# Shaping a minibinder for Rpo4

The surface this binder covers is mostly helical, with nonpolar patches set among charged and polar side chains. It belongs to Rpo4, a subunit of DNA-directed RNA polymerase from a Micrarchaeota archaeon.

Target sequence: MYMIGKEIIGQKYIPLTEVKKILEKQEKEFGELTYEQKVTLDYAKEFGKSSSKKVKEAINELTAMGIDEKTAVKIVDVKPTNKEQVKLIFEKIRFDLKEPQIKKILEIVQKL

The binder has 73 residues in three helices, and helix 3 supplies most of the interface.

Starting sequence: SELKEEFKKFEDDLEELAEEGSEEAVEKGFALFDKFKKAVDEYDDEDDEAKKDLFKASAMQQLAIFAIILVNQ

Co-folded model of the target and the binder:
Amino acid sequence: MYMIGKEIIGQKYIPLTEVKKILEKQEKEFGELTYEQKVTLDYAKEFGKSSSKKVKEAINELTAMGIDEKTAVKIVDVKPTNKEQVKLIFEKIRFDLKEPQIKKILEIVQKL
Amino acid sequence: SELKEEFKKFEDDLEELAEEGSEEAVEKGFALFDKFKKAVDEYDDEDDEAKKDLFKASAMQQLAIFAIILVNQ
């Protein structure tokens, strides 16, 4: 993914539960969000219902399997529900995705 | 698949918007997402709602990250 915005602030990938927290804090501090920020927050609430602690734990479990952080964040955000969805996520990823890994990914995501 | 190709186009167009960096980039990115979502919903060759949902969730996830980074962290 190419650099977005006018300044690179870290190289971390941000899960939707963190996007939710950022926008909720902004709304509380400034009283209002732009239309686009409101729509973004609505999406983040829909897909970021799990606690930041649970999401961090899931990302750690995925990276412990050798999955890169970008892909781990995508997995916890999109929450694949079957083998075919997992395969689609990894289609352009250099990772040896076999049945045990697929099952473990689905188990991790199911807890969220 | 055809959905994968549509998703790739969405990714490329969103990246181009990010490179442009205009103040309208976020609004334009949402328009790209709406176009992609419509394309997914109109795909008759694919009856698997779970696959369609995955592509829409993936696009929304990229859009949300795109939007928050452009709106000053």

Every structure and outcome here is a prediction, with no measured affinity behind it. Each candidate mutates the best design so far and is compared with it, and only improvements are carried forward.

## 1. F55M

What happens when F55M replaces a ring on helix 3 with a flexible chain?

Result: The calculation disfavors it. F55 has no steady contact with the target, yet the mutant cannot be placed reliably. The contacts do not explain why.

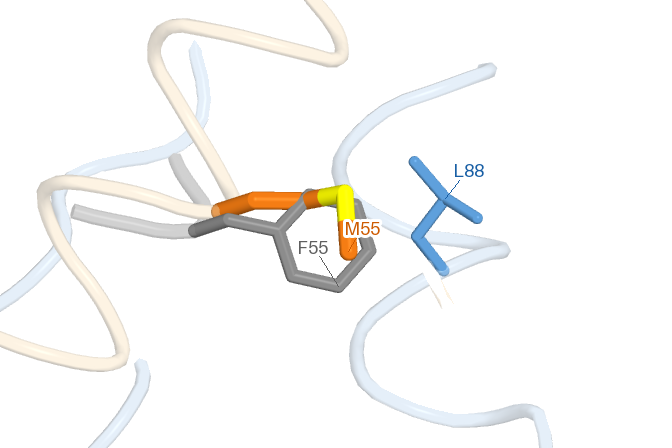
F55M beside target L88, with the old side chain gray, the new one orange and the target blue. Only one of the repeated predictions is pictured each time, with dashes for its possible hydrogen bonds; the description keeps to bonds found in a majority of the models.

## 2. A67N

How does A67N, which adds an amide to helix 3, fare?

Result: The prediction is about level. Alanine only grazes target T40, while asparagine hydrogen-bonds to it. However, binder F33 loses its packing against target Y43, as does binder M60 against target F47, perhaps offsetting the new bond.

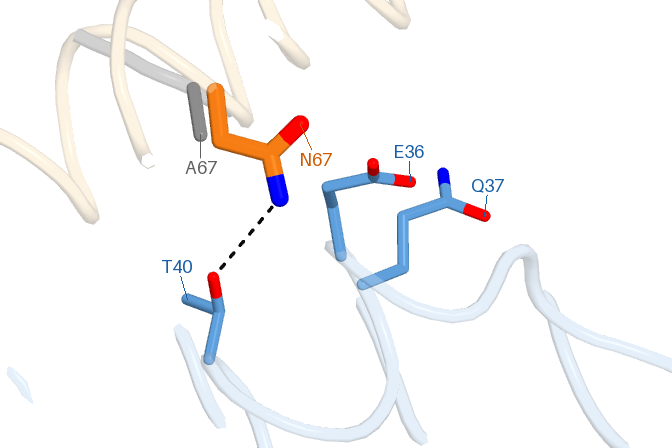
A67N with target E36, Q37 and T40.

## 3. A50H and I69N

What follows from A50H and I69N, at opposite ends of helix 3?

Result: The pair comes out behind in the prediction, with no dependable binding geometry. Beforehand, the backbone of A50 hydrogen-bonds to target Q85, and I69 brushes target G5. Histidine may crowd that bond, or asparagine may weaken the helix, but their effects cannot be separated.

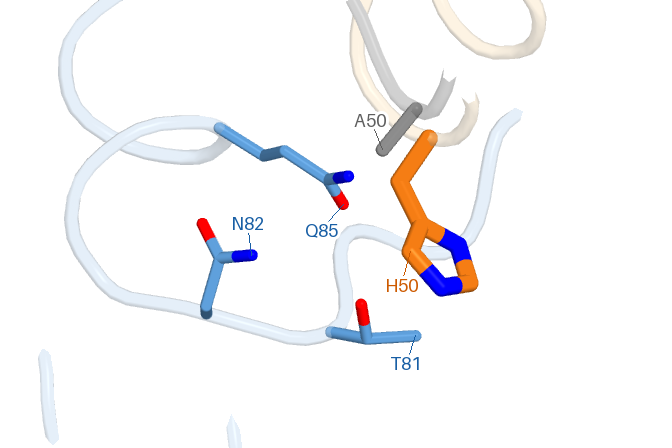
A50H with target T81, N82 and Q85.

## 4. A18V and F30A

Suppose A18V enlarges a side chain on helix 1 while F30A shrinks one on helix 2. What then?

Result: Together they are expected to hurt, and the binder's position becomes uncertain. A18 has no steady target partner, whereas F30 lies against target E36 and V39. Losing that ring is a plausible cause, though A18V may contribute.

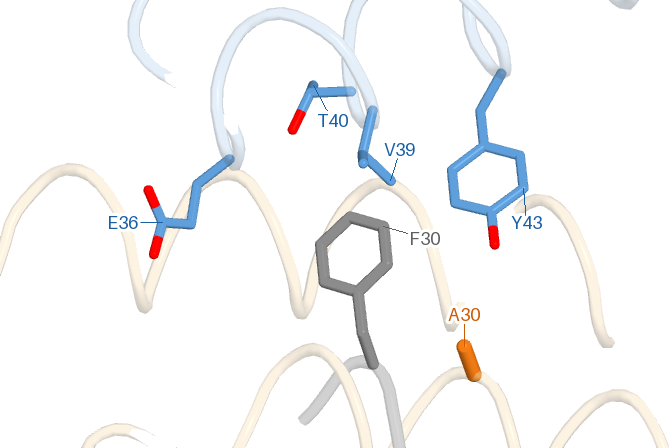
F30A with target E36, V39, T40 and Y43.

## 5. F66Y

Does F66Y, which adds a hydroxyl on helix 3, matter?

Result: The calculation has no clear preference. Neither ring steadily engages the target, but the binder shifts. Among other changes, binder Q61 gains packing with target K74 while binder L54 loses it with target L88, apparently an even trade.

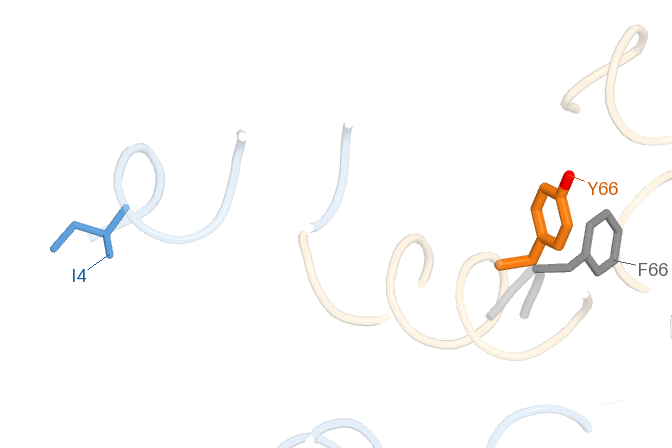
F66Y with target I4.

## 6. K8F

What does K8F do by exchanging a charge on helix 1 for an aromatic ring?

Result: It is predicted to stabilize the complex and is kept. The lysine hardly reaches target K92, which shares its charge. Phenylalanine rests against target E91 and K92, probably using the nonpolar stems of these charged side chains. The binder also shifts, forming salt bridges from its E11 to target K74 and its E15 to target K70.

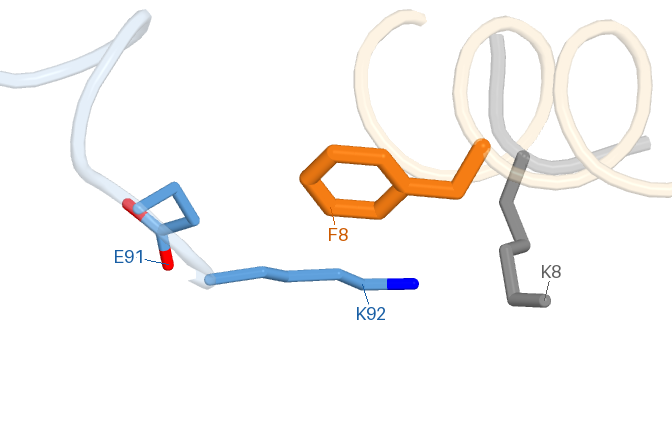
K8F with target E91 and K92.

## 7. L70A

How does trimming helix 3 with L70A turn out?

Result: Little change is expected, so leucine stays. Despite small rearrangements elsewhere, neither side chain has a steady target contact, which may explain the tolerance.

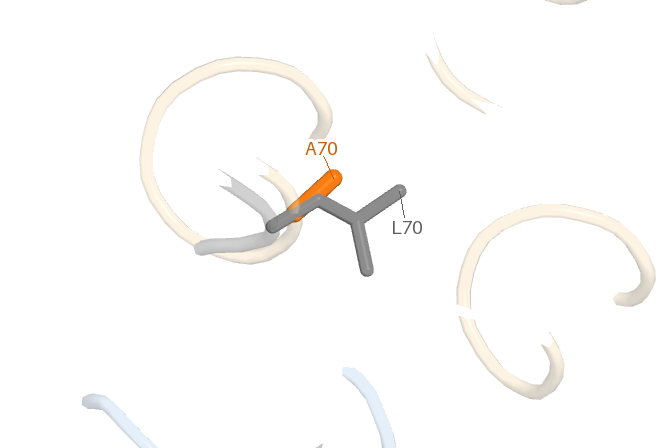
L70A, with no target residue near enough to draw.

## 8. S58E

What if S58E places an acid in the middle of helix 3?

Result: It is strongly disfavored by the calculation, and no reliable pose emerges. Serine lightly touches target K74 and V78. Glutamate could in principle pair with that lysine, but it may be too large here, or costly to strip of water beside the valine.

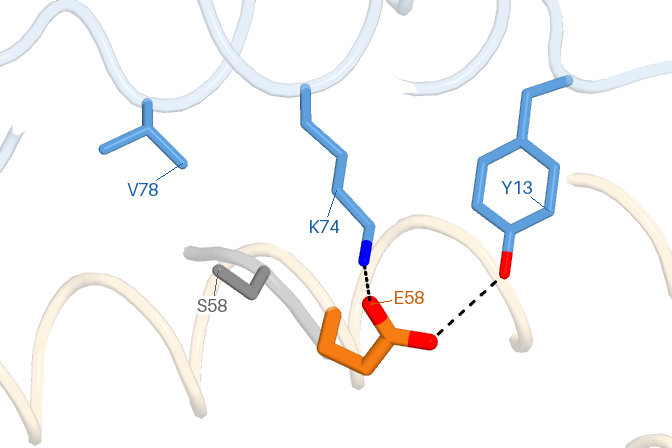
S58E with target Y13, K74 and V78.

## 9. A67T

Where does A67T lead, with its small, branched, polar side chain?

Result: It comes out ahead in the prediction and joins K8F. Where alanine skims target T40, threonine packs against target E36. Nearby, binder I69 meets target I8 and binder N72 hydrogen-bonds to target Q37, although binder E15 loses its salt bridge. Since asparagine brings no gain in candidate 2, shape may matter more than polarity alone, but the backgrounds differ.

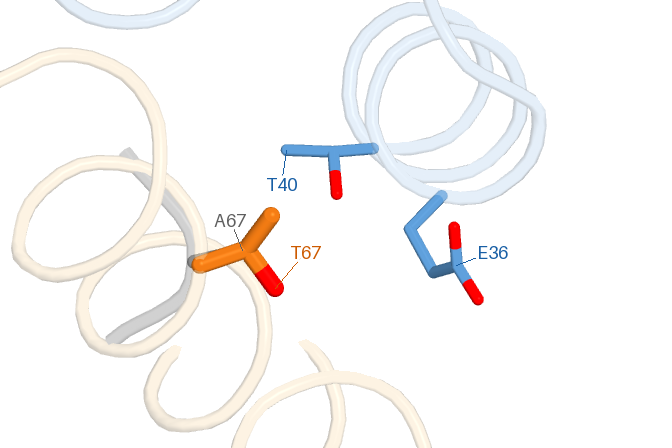
A67T with target E36 and T40.

## 10. E27H, L54V and Q61I

What is the combined effect of E27H on helix 2 and L54V and Q61I on helix 3?

Result: They are predicted to destabilize the complex greatly. H27 turns a faint contact with target E36 into a hydrogen bond. The shorter V54 keeps target V78, Q85 and L88 but no longer reaches I89. I61 still lies against target L16 and D77, without glutamine's hydrogen bond to D77.

The binder shifts, and its A50 loses the bond to target Q85. Thinner packing and an acid deprived of its partner are plausible costs, but no mutation is isolated.

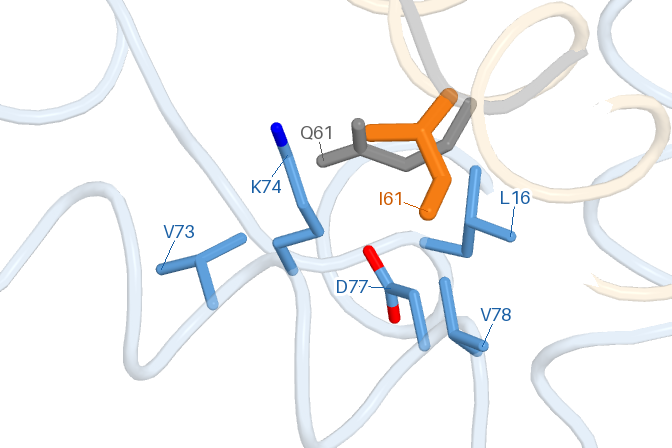
Q61I with target L16, V73, K74, D77 and V78.

## 11. K51I

How does K51I, which removes a charge early in helix 3, compare?

Result: The prediction is roughly a tie, and lysine stays. Isoleucine retains the packing against target L88 and adds target E84, while binder N72 loses its bond to target Q37. Extra contact need not improve predicted binding.

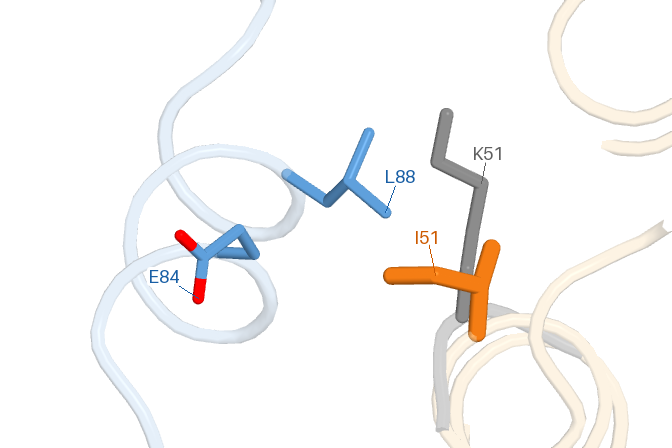
K51I with target E84 and L88.

## 12. M60I and N72Q

What comes of pairing M60I with N72Q on helix 3?

Result: The pair is favored by the calculation, and both are retained. I60 covers target Y43 and F47 as methionine does, with a less flexible chain. N72 hydrogen-bonds to target Q26 and Q37; the longer Q72 keeps the Q26 bond and leans on target I22 instead. Binder T67 leaves target E36. Either mutation could supply the gain.

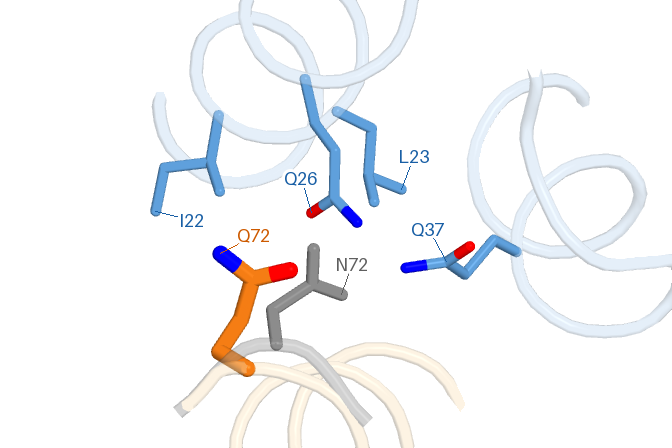
N72Q with target I22, L23, Q26 and Q37.

## 13. V71A

Does V71A, near the end of helix 3, change the picture?

Result: The calculation is essentially indifferent, so valine remains. It rests against target Q37, which alanine scarcely reaches, and binder Q72 also loses target I22. These contacts appear dispensable.

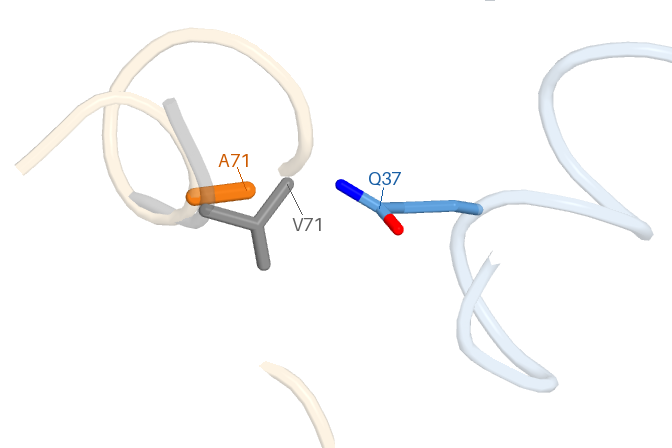
V71A with target Q37.

## 14. A18I, F55M and V71A

What happens when A18I arrives with F55M and V71A?

Result: The combination is expected to help and becomes the best design so far. Position 18 loses a faint contact with target I9, and position 71 loosens its hold on target Q37. F55 by now packs against target L88, and M55 does too. Binder S58 and Q61 gain hydrogen bonds to target K74, and binder K4 reaches target L88, which may account for the gain.

No single mutation earns the credit. F55M is disfavored alone in the starting design, so its effect may depend on context or be outweighed here.

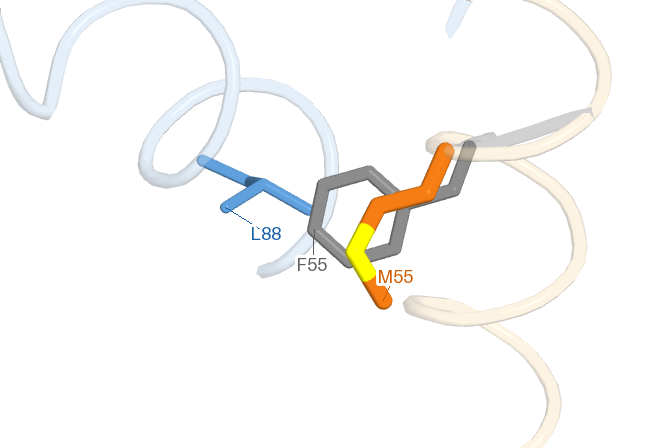
F55M with target L88.

## 15. K51I

How does K51I behave in this new background?

Result: Predicted binding again stays about the same, and the mutation is not kept. Both side chains lie against target L88, and isoleucine's added contact with target E84 seems to offer little.

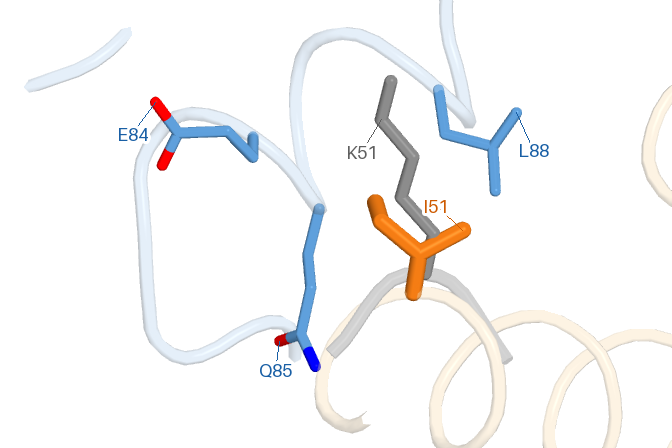
K51I with target E84, Q85 and L88.

## 16. E5D, Q62D and L63V

What do the shorter side chains of E5D on helix 1 and Q62D and L63V on helix 3 bring?

Result: This candidate falls far behind in the prediction, without a trustworthy placement on the target. E5 and L63 have no steady target contacts, and Q62 only brushes target K74, so the contacts explain little. Aspartate and valine suit helices less well than the residues they replace, so the binder's own fold may suffer.

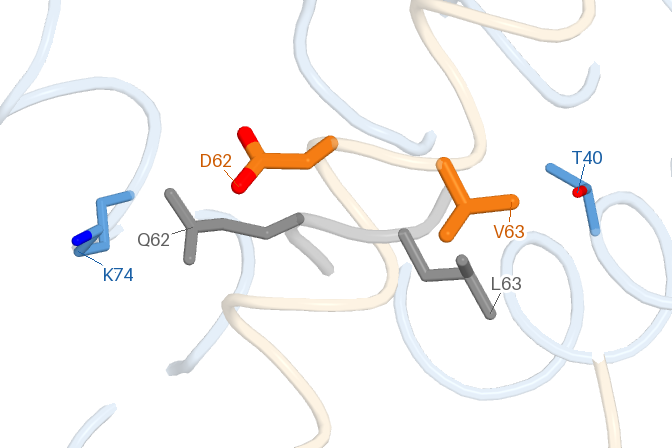
Q62D and L63V with target T40 and K74.

## What the predictions favor

The overall best is candidate 14, carrying K8F, A18I, F55M, M60I, A67T, V71A and N72Q. It comes out far ahead of the start in the prediction, with a confidently modelled interface.

Final sequence: SELKEEFFKFEDDLEELIEEGSEEAVEKGFALFDKFKKAVDEYDDEDDEAKKDLMKASAIQQLAIFTIILAQQ

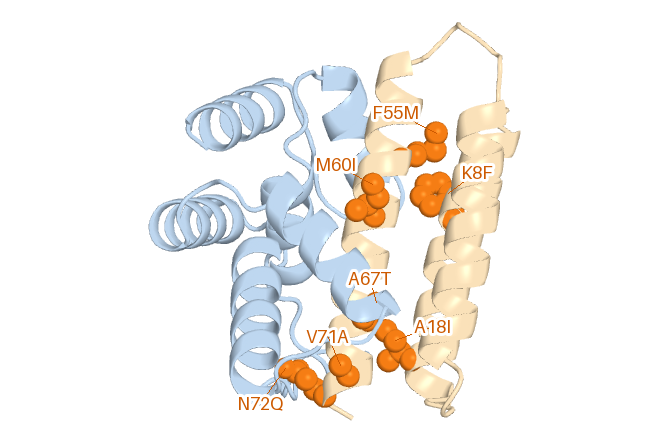
The final complex, with the target pale blue, the binder pale orange and the side chains that differ from the start as orange spheres.

The predictions favor a nonpolar stripe along helix 3. Binder L54 spans target V78, L88 and I89, binder A57 and I60 meet target F47, and binder I68 covers target V19, I22 and L23. Aromatic rings flank this stripe: binder F8 against target E91 and K92, binder F30 against target E36 and V39, and binder F33 against target Y43.

Polar partners complete the favored interface. The binder's small S58 hydrogen-bonds to target K74, its Q61 to target K74 and D77, its T67 to target T40, and its A50 backbone to target Q85. Binder K4 and E11 form salt bridges with target E91 and K74, respectively.

The clearest thing to avoid is glutamate at binder position 58. With less certainty, because the mutations come in groups, the predictions also discourage shrinking binder F30 or L54, enlarging A50, removing the amide of Q61, or putting poor helix formers into the helices, even away from the target.